Mutating an antibody Fv against a tRNA ligase C-terminal domain

The target is a His/Gly/Thr/Pro-type tRNA ligase C-terminal domain-containing protein from Gammaproteobacteria.

Target sequence: MLPEWIHPLPVAIATVDESVINYADTLVDLLRLADLHVLTDHSNSSVARKIKRFHQMKIPNILLVGEQEMKTHQVALRRGKSVTTIEKTKLVEQLLAYRNV

Starting Fv, numbered sequentially along each chain: VH: EVQLVESGGGLVQPGGSLRLSCAASGFSLSNTYIHWVRQAPGKGLEWVARIFASTGAPRYADSVKGRFTISADTSKNTAYLQMNSLRAEDTAVYYCARESFSFSTLLRYFDYWGQGTLVTVSS VL: DIQMTQSPSSLSASVGDRVTITCRASQDVGNDIGNELAWYQQKPGKAPKLLIYWNSRLASGVPSRFSGSGSGTDFTLTISSLQPEDFATYYCQQLDSYPFTFGQGTKVEIK

Computed backbone of the complex, before any changes:
């Protein structure tokens, strides 16, 4: 696994379906303002398939976005097998903390 | 005890309308996916539609898109399928089913099904 | 759409027989952490009942004589020793992408 400060795509976003794409794009805006490159998968594929693709690309931070996350202004952050729920307003702070380790 | 009970089936003419209900008990609909699956007489299962009940986010099979509307009323713990412009090929037993899904497990399957309600579209 | 094709469409078997039903998807289903494939049992006049989820995990209350296996496009439901209550129609379902399609069913009949 490459150190996160070297990785060209440190963050990816997987959406459950089209109903949450607009919310997911607000996360893209936050990440880009923080100079974090982000890859999105808004396709009709399952979340599990999107995670597989991102793992093959060695992306360390995978954001999972569903209807519940949109409603509550949160995101599920997957790192390896670990999944934690993070408030949208804390997302950039948390990702930068991981990058500096 | 988790239960799903469908109602509202019956005989209707082509071009007619019918509203099915899926009443849930033993769990809250609010943070669940509810699906409708139909089975024509002597045939297999066909997925029709789903809703995430708390947001009302719908998804439809192409065969019913534009004619059917799925909805939910979380205060009544009930999902609905409004069927318009009915055709003979819509004749089926309609089941509602609960989907089990979470980001921590990523597991998807329909763990509880109702008993079904028969819709017959015939002149 | 992902087409799910079951084989055979029907079979006759005796109590105690080992029964194997296959399900083939028109494209890959699932991922490295599991396959998004479920198996259901349906008896005449009854709703389908979940047997197997995530390809190989038994649903609650399902006897251990049922097992699921496979990956990618090819999946198998096995009943190791058929019992009188197992005569039913069995369906596979992919939950990888919408529409969540079912196989056409396999009817297991008493010989």
């Amino acid at each position: 696994m490459l150190p996160e400060w070297i990785h060209p795509l440190p963050v990816a976003i997987a959406t459950v379906d089209e109903s949450v794409i607009n919310y997911a794009d607000t996360l893209v805006d936050l990440l880009r303002l923080a100079d974090l490159h982000v890859l999105t998968d808004h396709s009709n594929s399952s979340v599990a398939r999107k995670i597989k693709r991102f793992h093959q690309m060695k992306i360390p931070n995978i954001l999972l976005v569903g209807e519940q996350e949109m409603k509550t202004h949160q995101v599920a952050l997957r790192r390896g097998k670990s999944v934690t729920t993070i408030e949208k307003t804390k997302l950039v702070e948390q990702l930068l903390a991981y990058r500096n380790v | 005890e988790v239960q799903l009970v469908e109602s509202g089936g019956g005989l209707v003419q082509p071009g007619g309308s019918l509203r099915l209900s899926c009443a849930a008990s033993g769990f809250s609909l609010s943070n669940t996916y509810i699906h409708w699956v139909r089975q024509a007489p002597g045939k297999g299962l066909e997925w029709v539609a789903r809703i995430f009940a708390s947001t009302g986010a719908p998804r439809y099979a192409d065969s019913v898109k534009g004619r059917f509307t799925i909805s939910a009323d979380t205060s009544k713990n009930t999902a609905y399928l409004q069927m318009n412009s009915l055709r003979a090929e819509d004749t089926a037993v309609y089941y509602c089913a609960r989907e089990s899904f979470s980001f921590s497990t990523l597991l998807r399957y329909f763990d509880y099904w109702g008993q079904g309600t028969l819709v017959t579209v015939s002149s | 759409d992902i087409q799910m094709t079951q084989s055979p469409s029907s079979l006759s078997a005796s109590v105690g027989d080992r029964v194997t039903i296959t399900c083939r998807a028109s494209q890959d289903v699932g991922n490295d952490i599991g396959n998004e494939l479920a198996w259901y049992q349906q008896k005449p006049g009854k709703a389908p009942k979940l047997l197997i989820y995530w390809n190989s995990r038994l649903a609650s209350g399902v006897p251990s004589r049922f097992s699921g296996s496979g990956s990618g496009t090819d999946f198998t439901l096995t009943i190791s020793s058929l019992q009188p209550e197992d005569f039913a129609t069995y369906y596979c379902q992919q939950l990888d992408s919408y529409p969540f399609t079912f196989g056409q069913g396999t009817k297991v009949e008493i010989k």

All structures and binding effects described here are computed, not measured.

Round 1 mutates VL Leu95 to Gly in CDR-L3, where the leucine only grazes target Ser46. Predicted binding is essentially unchanged, so the starting design remains the reference, the best design so far and the basis for the next mutation. The glycine makes no lasting contact, and VH Phe103 loses its contact with target Gly66. The leucine side chain probably contributes little to the interface.

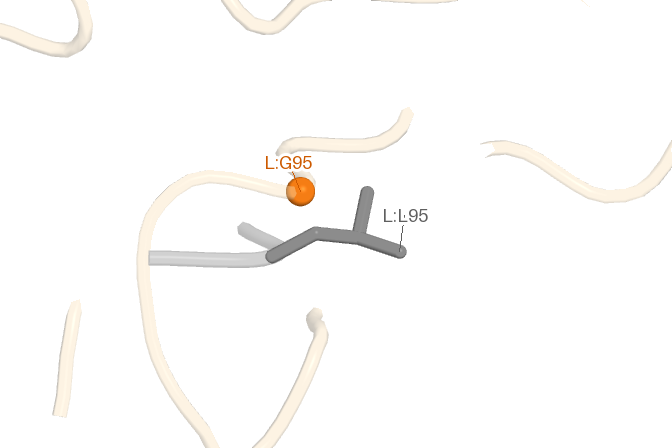
VL Leu95 to Gly, with the old side chain gray and the new residue orange; target residues, blue in the close-ups, are too distant to appear here. Here and below, any dashes link polar atoms that lie close in one sampled model; the text follows the consensus of the predictions, so the two can differ.

Round 2 changes VH Tyr33 to Ser in CDR-H1. The tyrosine lies against target Glu67 and hydrogen bonds to it. The mutation is predicted to weaken binding greatly, and the variant cannot be placed reliably on the target. Serine keeps a hydroxyl group, but is probably too short to replace either the bond or the ring's packing.

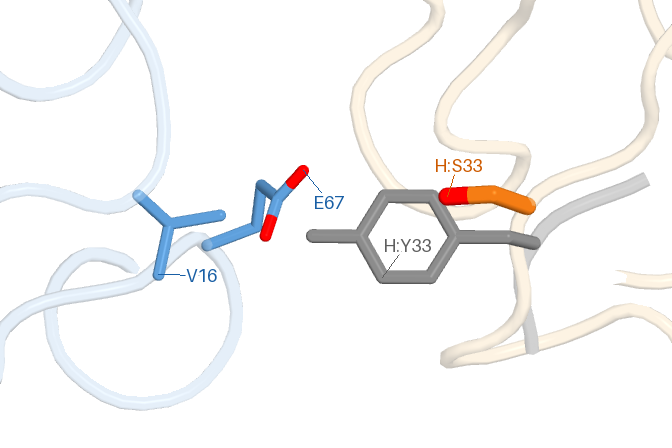
VH Tyr33 to Ser, with target Val16 and Glu67.

Round 3 combines VH Ser54 to Glu, VH Phe103 to Leu and VL Asp32 to Trp. The serine, in CDR-H2, brushes target Lys71, and the aspartate, in CDR-L1, rests against target Lys52. The phenylalanine, in CDR-H3, sits in a largely hydrophobic patch formed by target Val16, Val47, Leu64, Val65, Gly66, Glu69 and Ala76. The combination underperforms badly in silico. No dependable complex emerges, and this round cannot show which mutation is responsible.

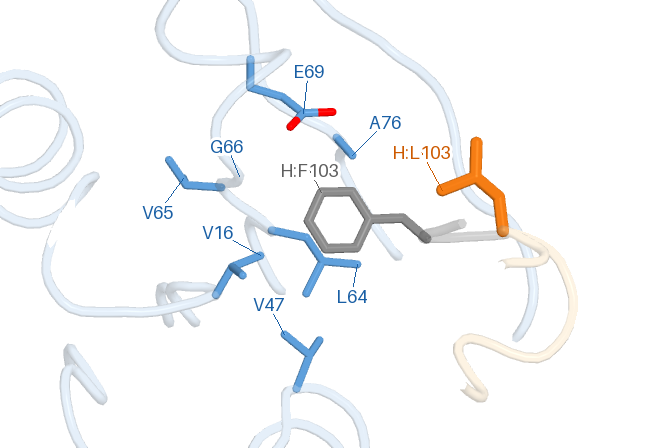
VH Phe103 to Leu, overlaid on the reference pose, with target residues including Val16, Val47 and Leu64.

In round 4 the mutation is VH Leu106 to Trp, at a CDR-H3 position touching Ala48 and Ile51 on a target helix. It is predicted to be very harmful. The binding arrangement becomes uncertain, perhaps because the bulky indole cannot fit where leucine does.

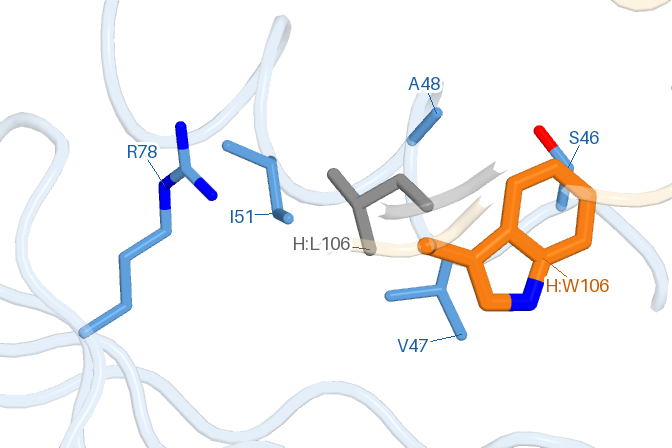
VH Leu106 to Trp, overlaid on the reference pose, near target Val47, Ala48 and Ile51.

Round 5 changes VH Phe52 to Tyr in CDR-H2, where the ring leans on target Glu67. The variant outperforms the starting design in silico and becomes the reference. Tyrosine keeps the same packing and shows no new hydrogen bond, so the contacts do not explain the gain, though a more polar ring may suit a charged neighbour.

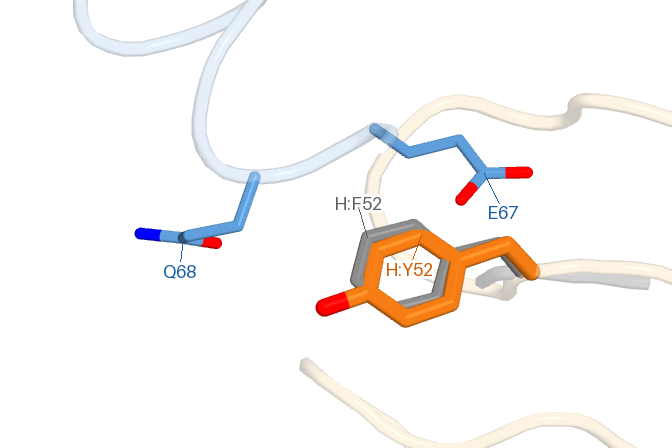
VH Phe52 to Tyr, with target Glu67 and Gln68.

Round 6 mutates VL Ile33 to Glu in CDR-L1. In the reference, the isoleucine covers target Ala48, Ile51 and Lys52. This change is predicted to weaken binding and is dropped. The glutamate forms a salt bridge with target Arg78, which also gains a backbone hydrogen bond from VH Phe103. However, the isoleucine's contacts disappear, VH Phe103 loses target Val65 and Gly66, and VL Asp96 no longer packs against target Arg49. The lost packing seems to outweigh the new polar bonds.

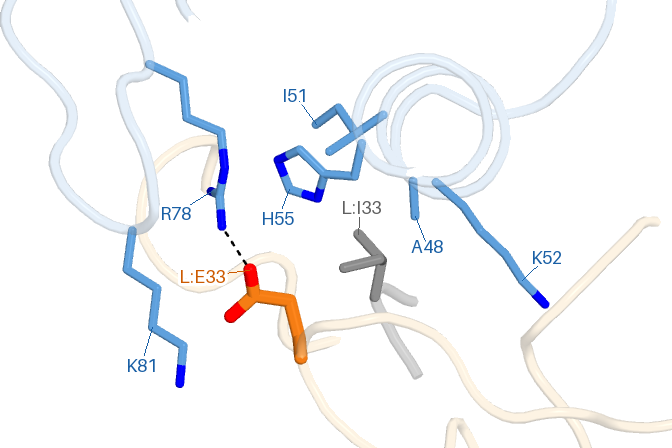
VL Ile33 to Glu, with target Ala48, Ile51, Lys52 and Arg78.

Round 7 changes VH Tyr33 to Phe, removing the hydroxyl from a residue that hydrogen bonds to target Glu67. The variant underperforms the reference by a wide margin in silico and has no reliable bound model. Since neither serine nor phenylalanine substitutes, the position appears to need both the hydroxyl and the ring that holds it out.

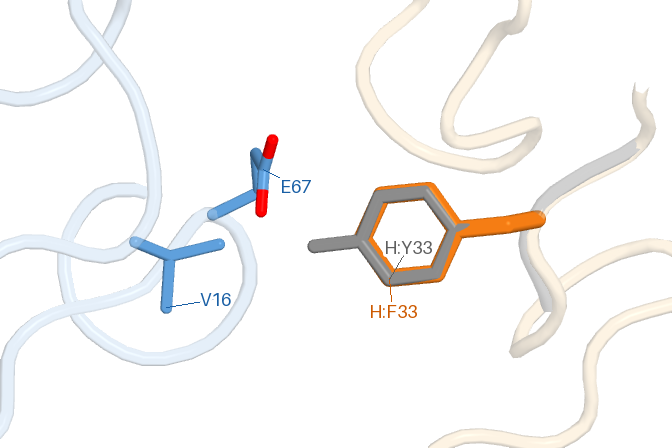
VH Tyr33 to Phe, overlaid on the reference pose, with target Val16 and Glu67.

Round 8 takes VL Ile33 to Val, shortening the side chain that meets target Ala48, Ile51 and Lys52. The mutation is predicted to be harmful. Valine holds no steady contact, while VL Asn31 shifts from target Lys52 to Ala48 and VL Asp32 takes up the lysine. Hydrophobic character alone seems insufficient without the reach to touch the helix.

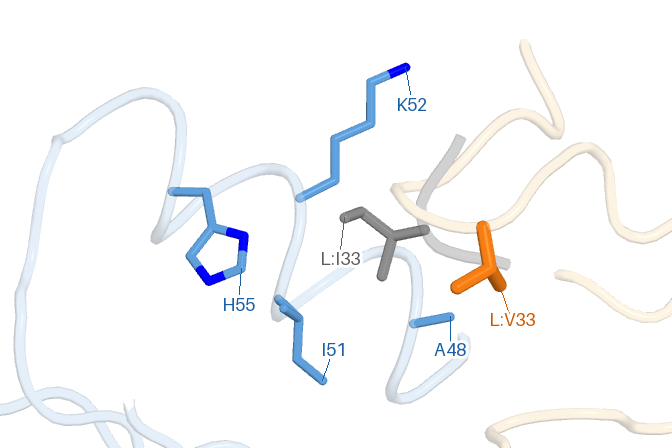
VL Ile33 to Val, with target Ala48, Ile51 and Lys52.

Round 9 mutates VL Asp96 to Arg in CDR-L3. The aspartate shares a backbone hydrogen bond with target Ser46 and lies against target Arg49 in a salt bridge. Reversing the charge is predicted to weaken binding. The complex is too uncertain for contacts to be read, but repulsion between the two arginines is a likely cause.

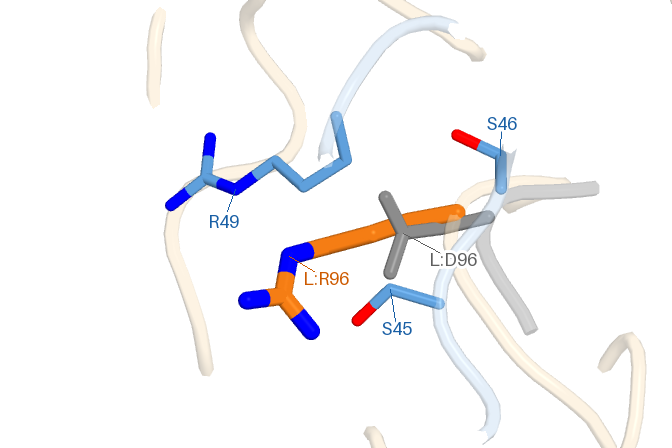
VL Asp96 to Arg, with target Ser45, Ser46 and Arg49.

Round 10 changes VL Ile33 to Pro, again at the contact with target Ala48, Ile51 and Lys52. In silico it underperforms severely, with no convincing placement on the target. Proline restricts the backbone and lacks an amide hydrogen, so it may distort CDR-L1 as well as give up packing.

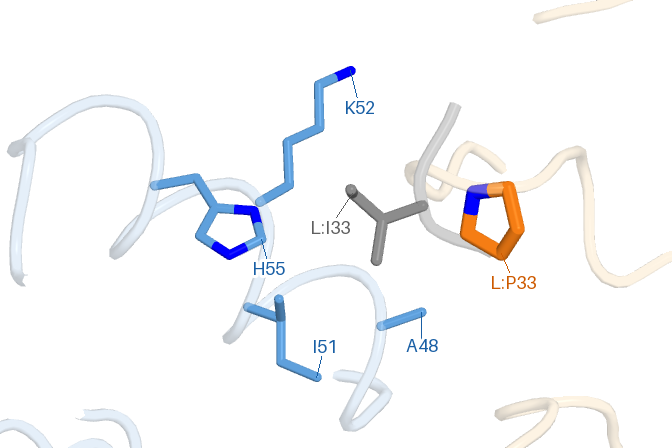
VL Ile33 to Pro, with target Ala48, Ile51, Lys52 and His55.

Round 11 brings together VH Tyr33 to Arg, VH Phe103 to Gln and VL Tyr98 to Trp. The old residues, respectively, hydrogen bond to target Glu67, occupy the hydrophobic patch around target Leu64, and lightly touch target Asn44. The set is predicted to be very harmful and yields no trustworthy complex. Removing the VH tyrosine and putting a polar amide in the patch are both plausible causes, but the effects cannot be separated.

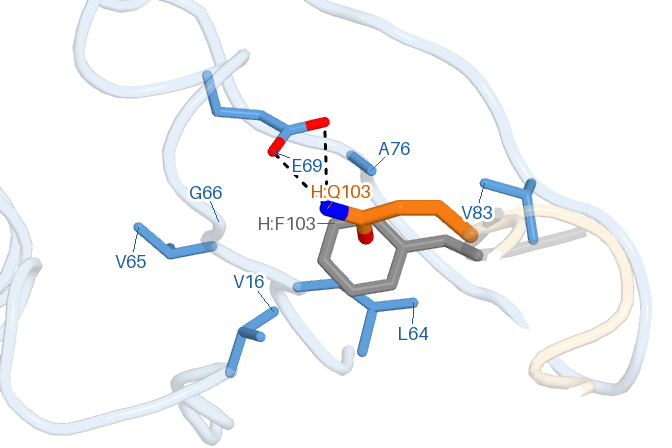
VH Phe103 to Gln, with target residues including Val16, Leu64 and Ala76.

Round 12 changes VL Asp96 to Glu, lengthening the residue that engages the backbone of target Ser46 and the charge of target Arg49. This is predicted to strengthen binding greatly, and the variant becomes the reference. Glutamate keeps those interactions, packs against target Ser46 and adds hydrogen bonds to its side chain and backbone. The extra methylene probably lets the acid serve both partners. Elsewhere, VH Thr55 replaces VH Tyr33 in hydrogen bonding to target Glu67, and VH Arg59 trades a bond to target Asn44 for contact with target Glu18.

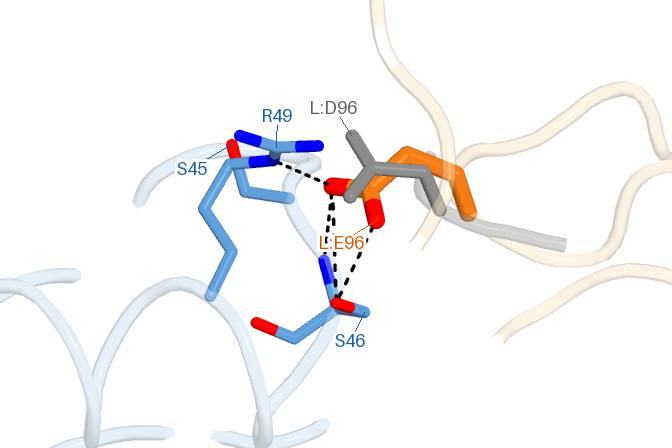
VL Asp96 to Glu, with target Ser45, Ser46 and Arg49.

Round 13 alters CDR-L1 with VL Asn31 to Asp, VL Ile33 to Glu and VL Gly34 to Ala. The asparagine touches target Lys52, the isoleucine spans target Ala48, Ile51 and Lys52, and the glycine just reaches target Ala48. Together the mutations are predicted to be helpful, and all three enter the reference.

VL Asp31 now forms a salt bridge with target Lys52, VL Glu33 rests against that lysine, and VL Ala34 packs against target Ala48 and Arg49. Nearby, VL Asp28 gains a salt bridge to target Arg49, VL Glu36 a hydrogen bond to target Ser46, and VL Trp54 contact with target Ala48, although CDR-H3 loses some packing. A more acidic loop plausibly complements this basic helix. VL Glu33 underperformed alone in round 6, so its effect may depend on its neighbours, or they may offset its cost. No single mutation can be credited.

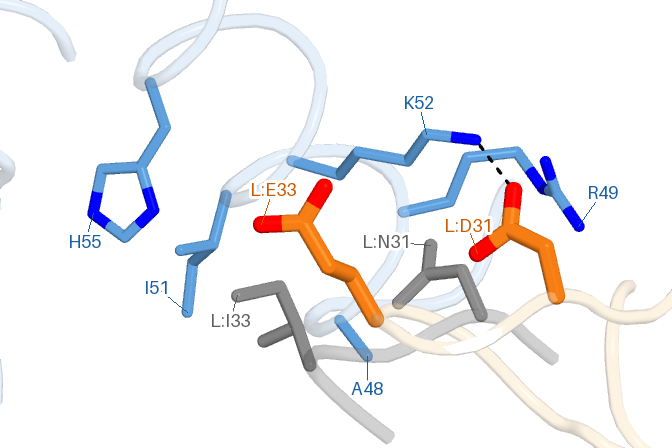
VL Ile33 to Glu and VL Asn31 to Asp, with target Ala48, Arg49, Ile51 and Lys52.

Round 14 combines VH Ala57 to Ser, VH Ser102 to Thr and VL Val29 to Ile. The alanine, in CDR-H2, skims target Ser19 and Glu67; the serine, in CDR-H3, has no stable target contact; and the valine, in CDR-L1, grazes target Arg49. The variant underperforms in silico and is set aside. VH Ser57 adds a hydrogen bond to target Glu67, while the other two new residues gain nothing. VH picks up some packing elsewhere, but VH Phe103 loses target Val16, VL Glu33 loses target Lys52, and VL Glu36 loses its bond to target Ser46. These mixed changes give no clear explanation.

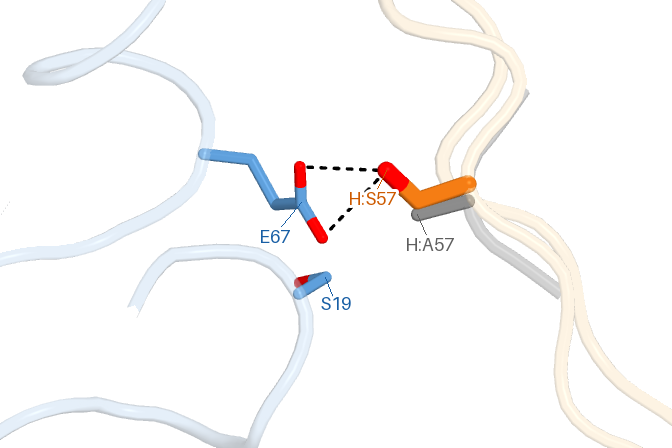
VH Ala57 to Ser, with target Ser19 and Glu67.

Round 15 changes VH Phe103 to Leu alone. The ring contacts target Val16, Val47, Leu64, Val65, Glu69 and Ala76. The mutation is predicted to be harmless but no improvement, so the reference keeps phenylalanine. Leucine retains only target Leu64, yet VH Phe101 reaches target Val16, VH Leu106 reaches target Val47, and VL Asp31 gains a salt bridge to target Arg49, which may compensate. This hints that leucine alone does not explain round 3, although the background there differs.

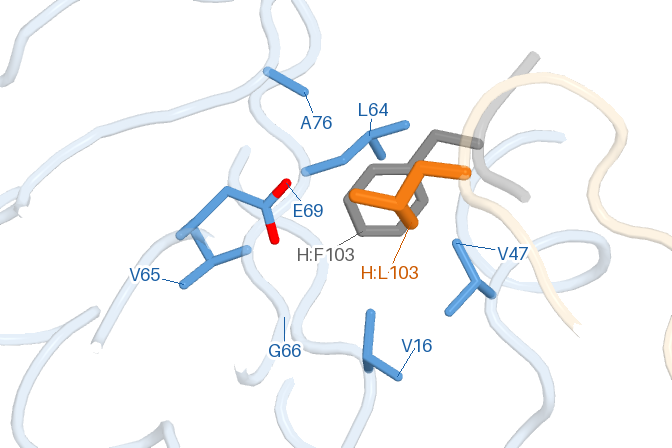
VH Phe103 to Leu, with target residues including Val16, Val47, Leu64 and Ala76.

The best design overall is the round 13 variant, which far outperforms the start in silico and has a confidently modelled interface. It carries VH Phe52 to Tyr and, in VL, Asn31 to Asp, Ile33 to Glu, Gly34 to Ala and Asp96 to Glu.

Final Fv: VH: EVQLVESGGGLVQPGGSLRLSCAASGFSLSNTYIHWVRQAPGKGLEWVARIYASTGAPRYADSVKGRFTISADTSKNTAYLQMNSLRAEDTAVYYCARESFSFSTLLRYFDYWGQGTLVTVSS VL: DIQMTQSPSSLSASVGDRVTITCRASQDVGDDEANELAWYQQKPGKAPKLLIYWNSRLASGVPSRFSGSGSGTDFTLTISSLQPEDFATYYCQQLESYPFTFGQGTKVEIK

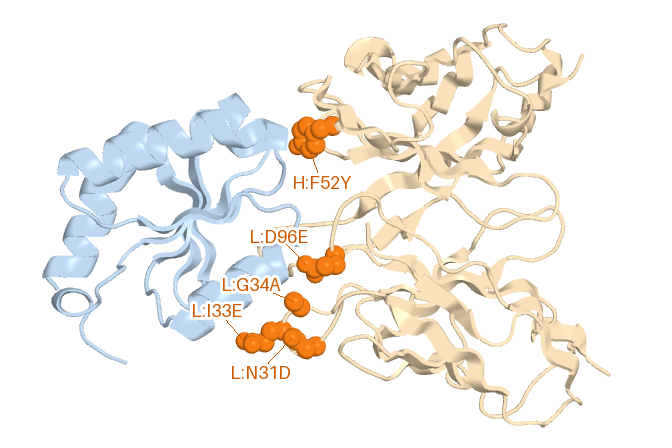
The final complex, with the target pale blue, the Fv pale orange and the side chains that differ from the start as orange spheres.

Against this target, the predictions favor an acidic VL surface facing target Ser46, Arg49 and Lys52. Glutamate at VL 96 has the clearest support, while VL Asp31, Glu33 and Ala34 are supported only as a set. Around target Glu67 they favor tyrosines at VH 33 and 52, with VH Arg50 and Arg59, never varied, pairing with target Asp17. Between these polar regions they favor hydrophobic CDR-H3 side chains: phenylalanine or leucine at VH 103 by target Leu64, and leucine at VH 106 by target Ala48 and Ile51. They argue against replacing VH Tyr33, putting tryptophan at VH 106 or arginine at VL 96, and changing VL Ile33 on its own to valine, glutamate or proline.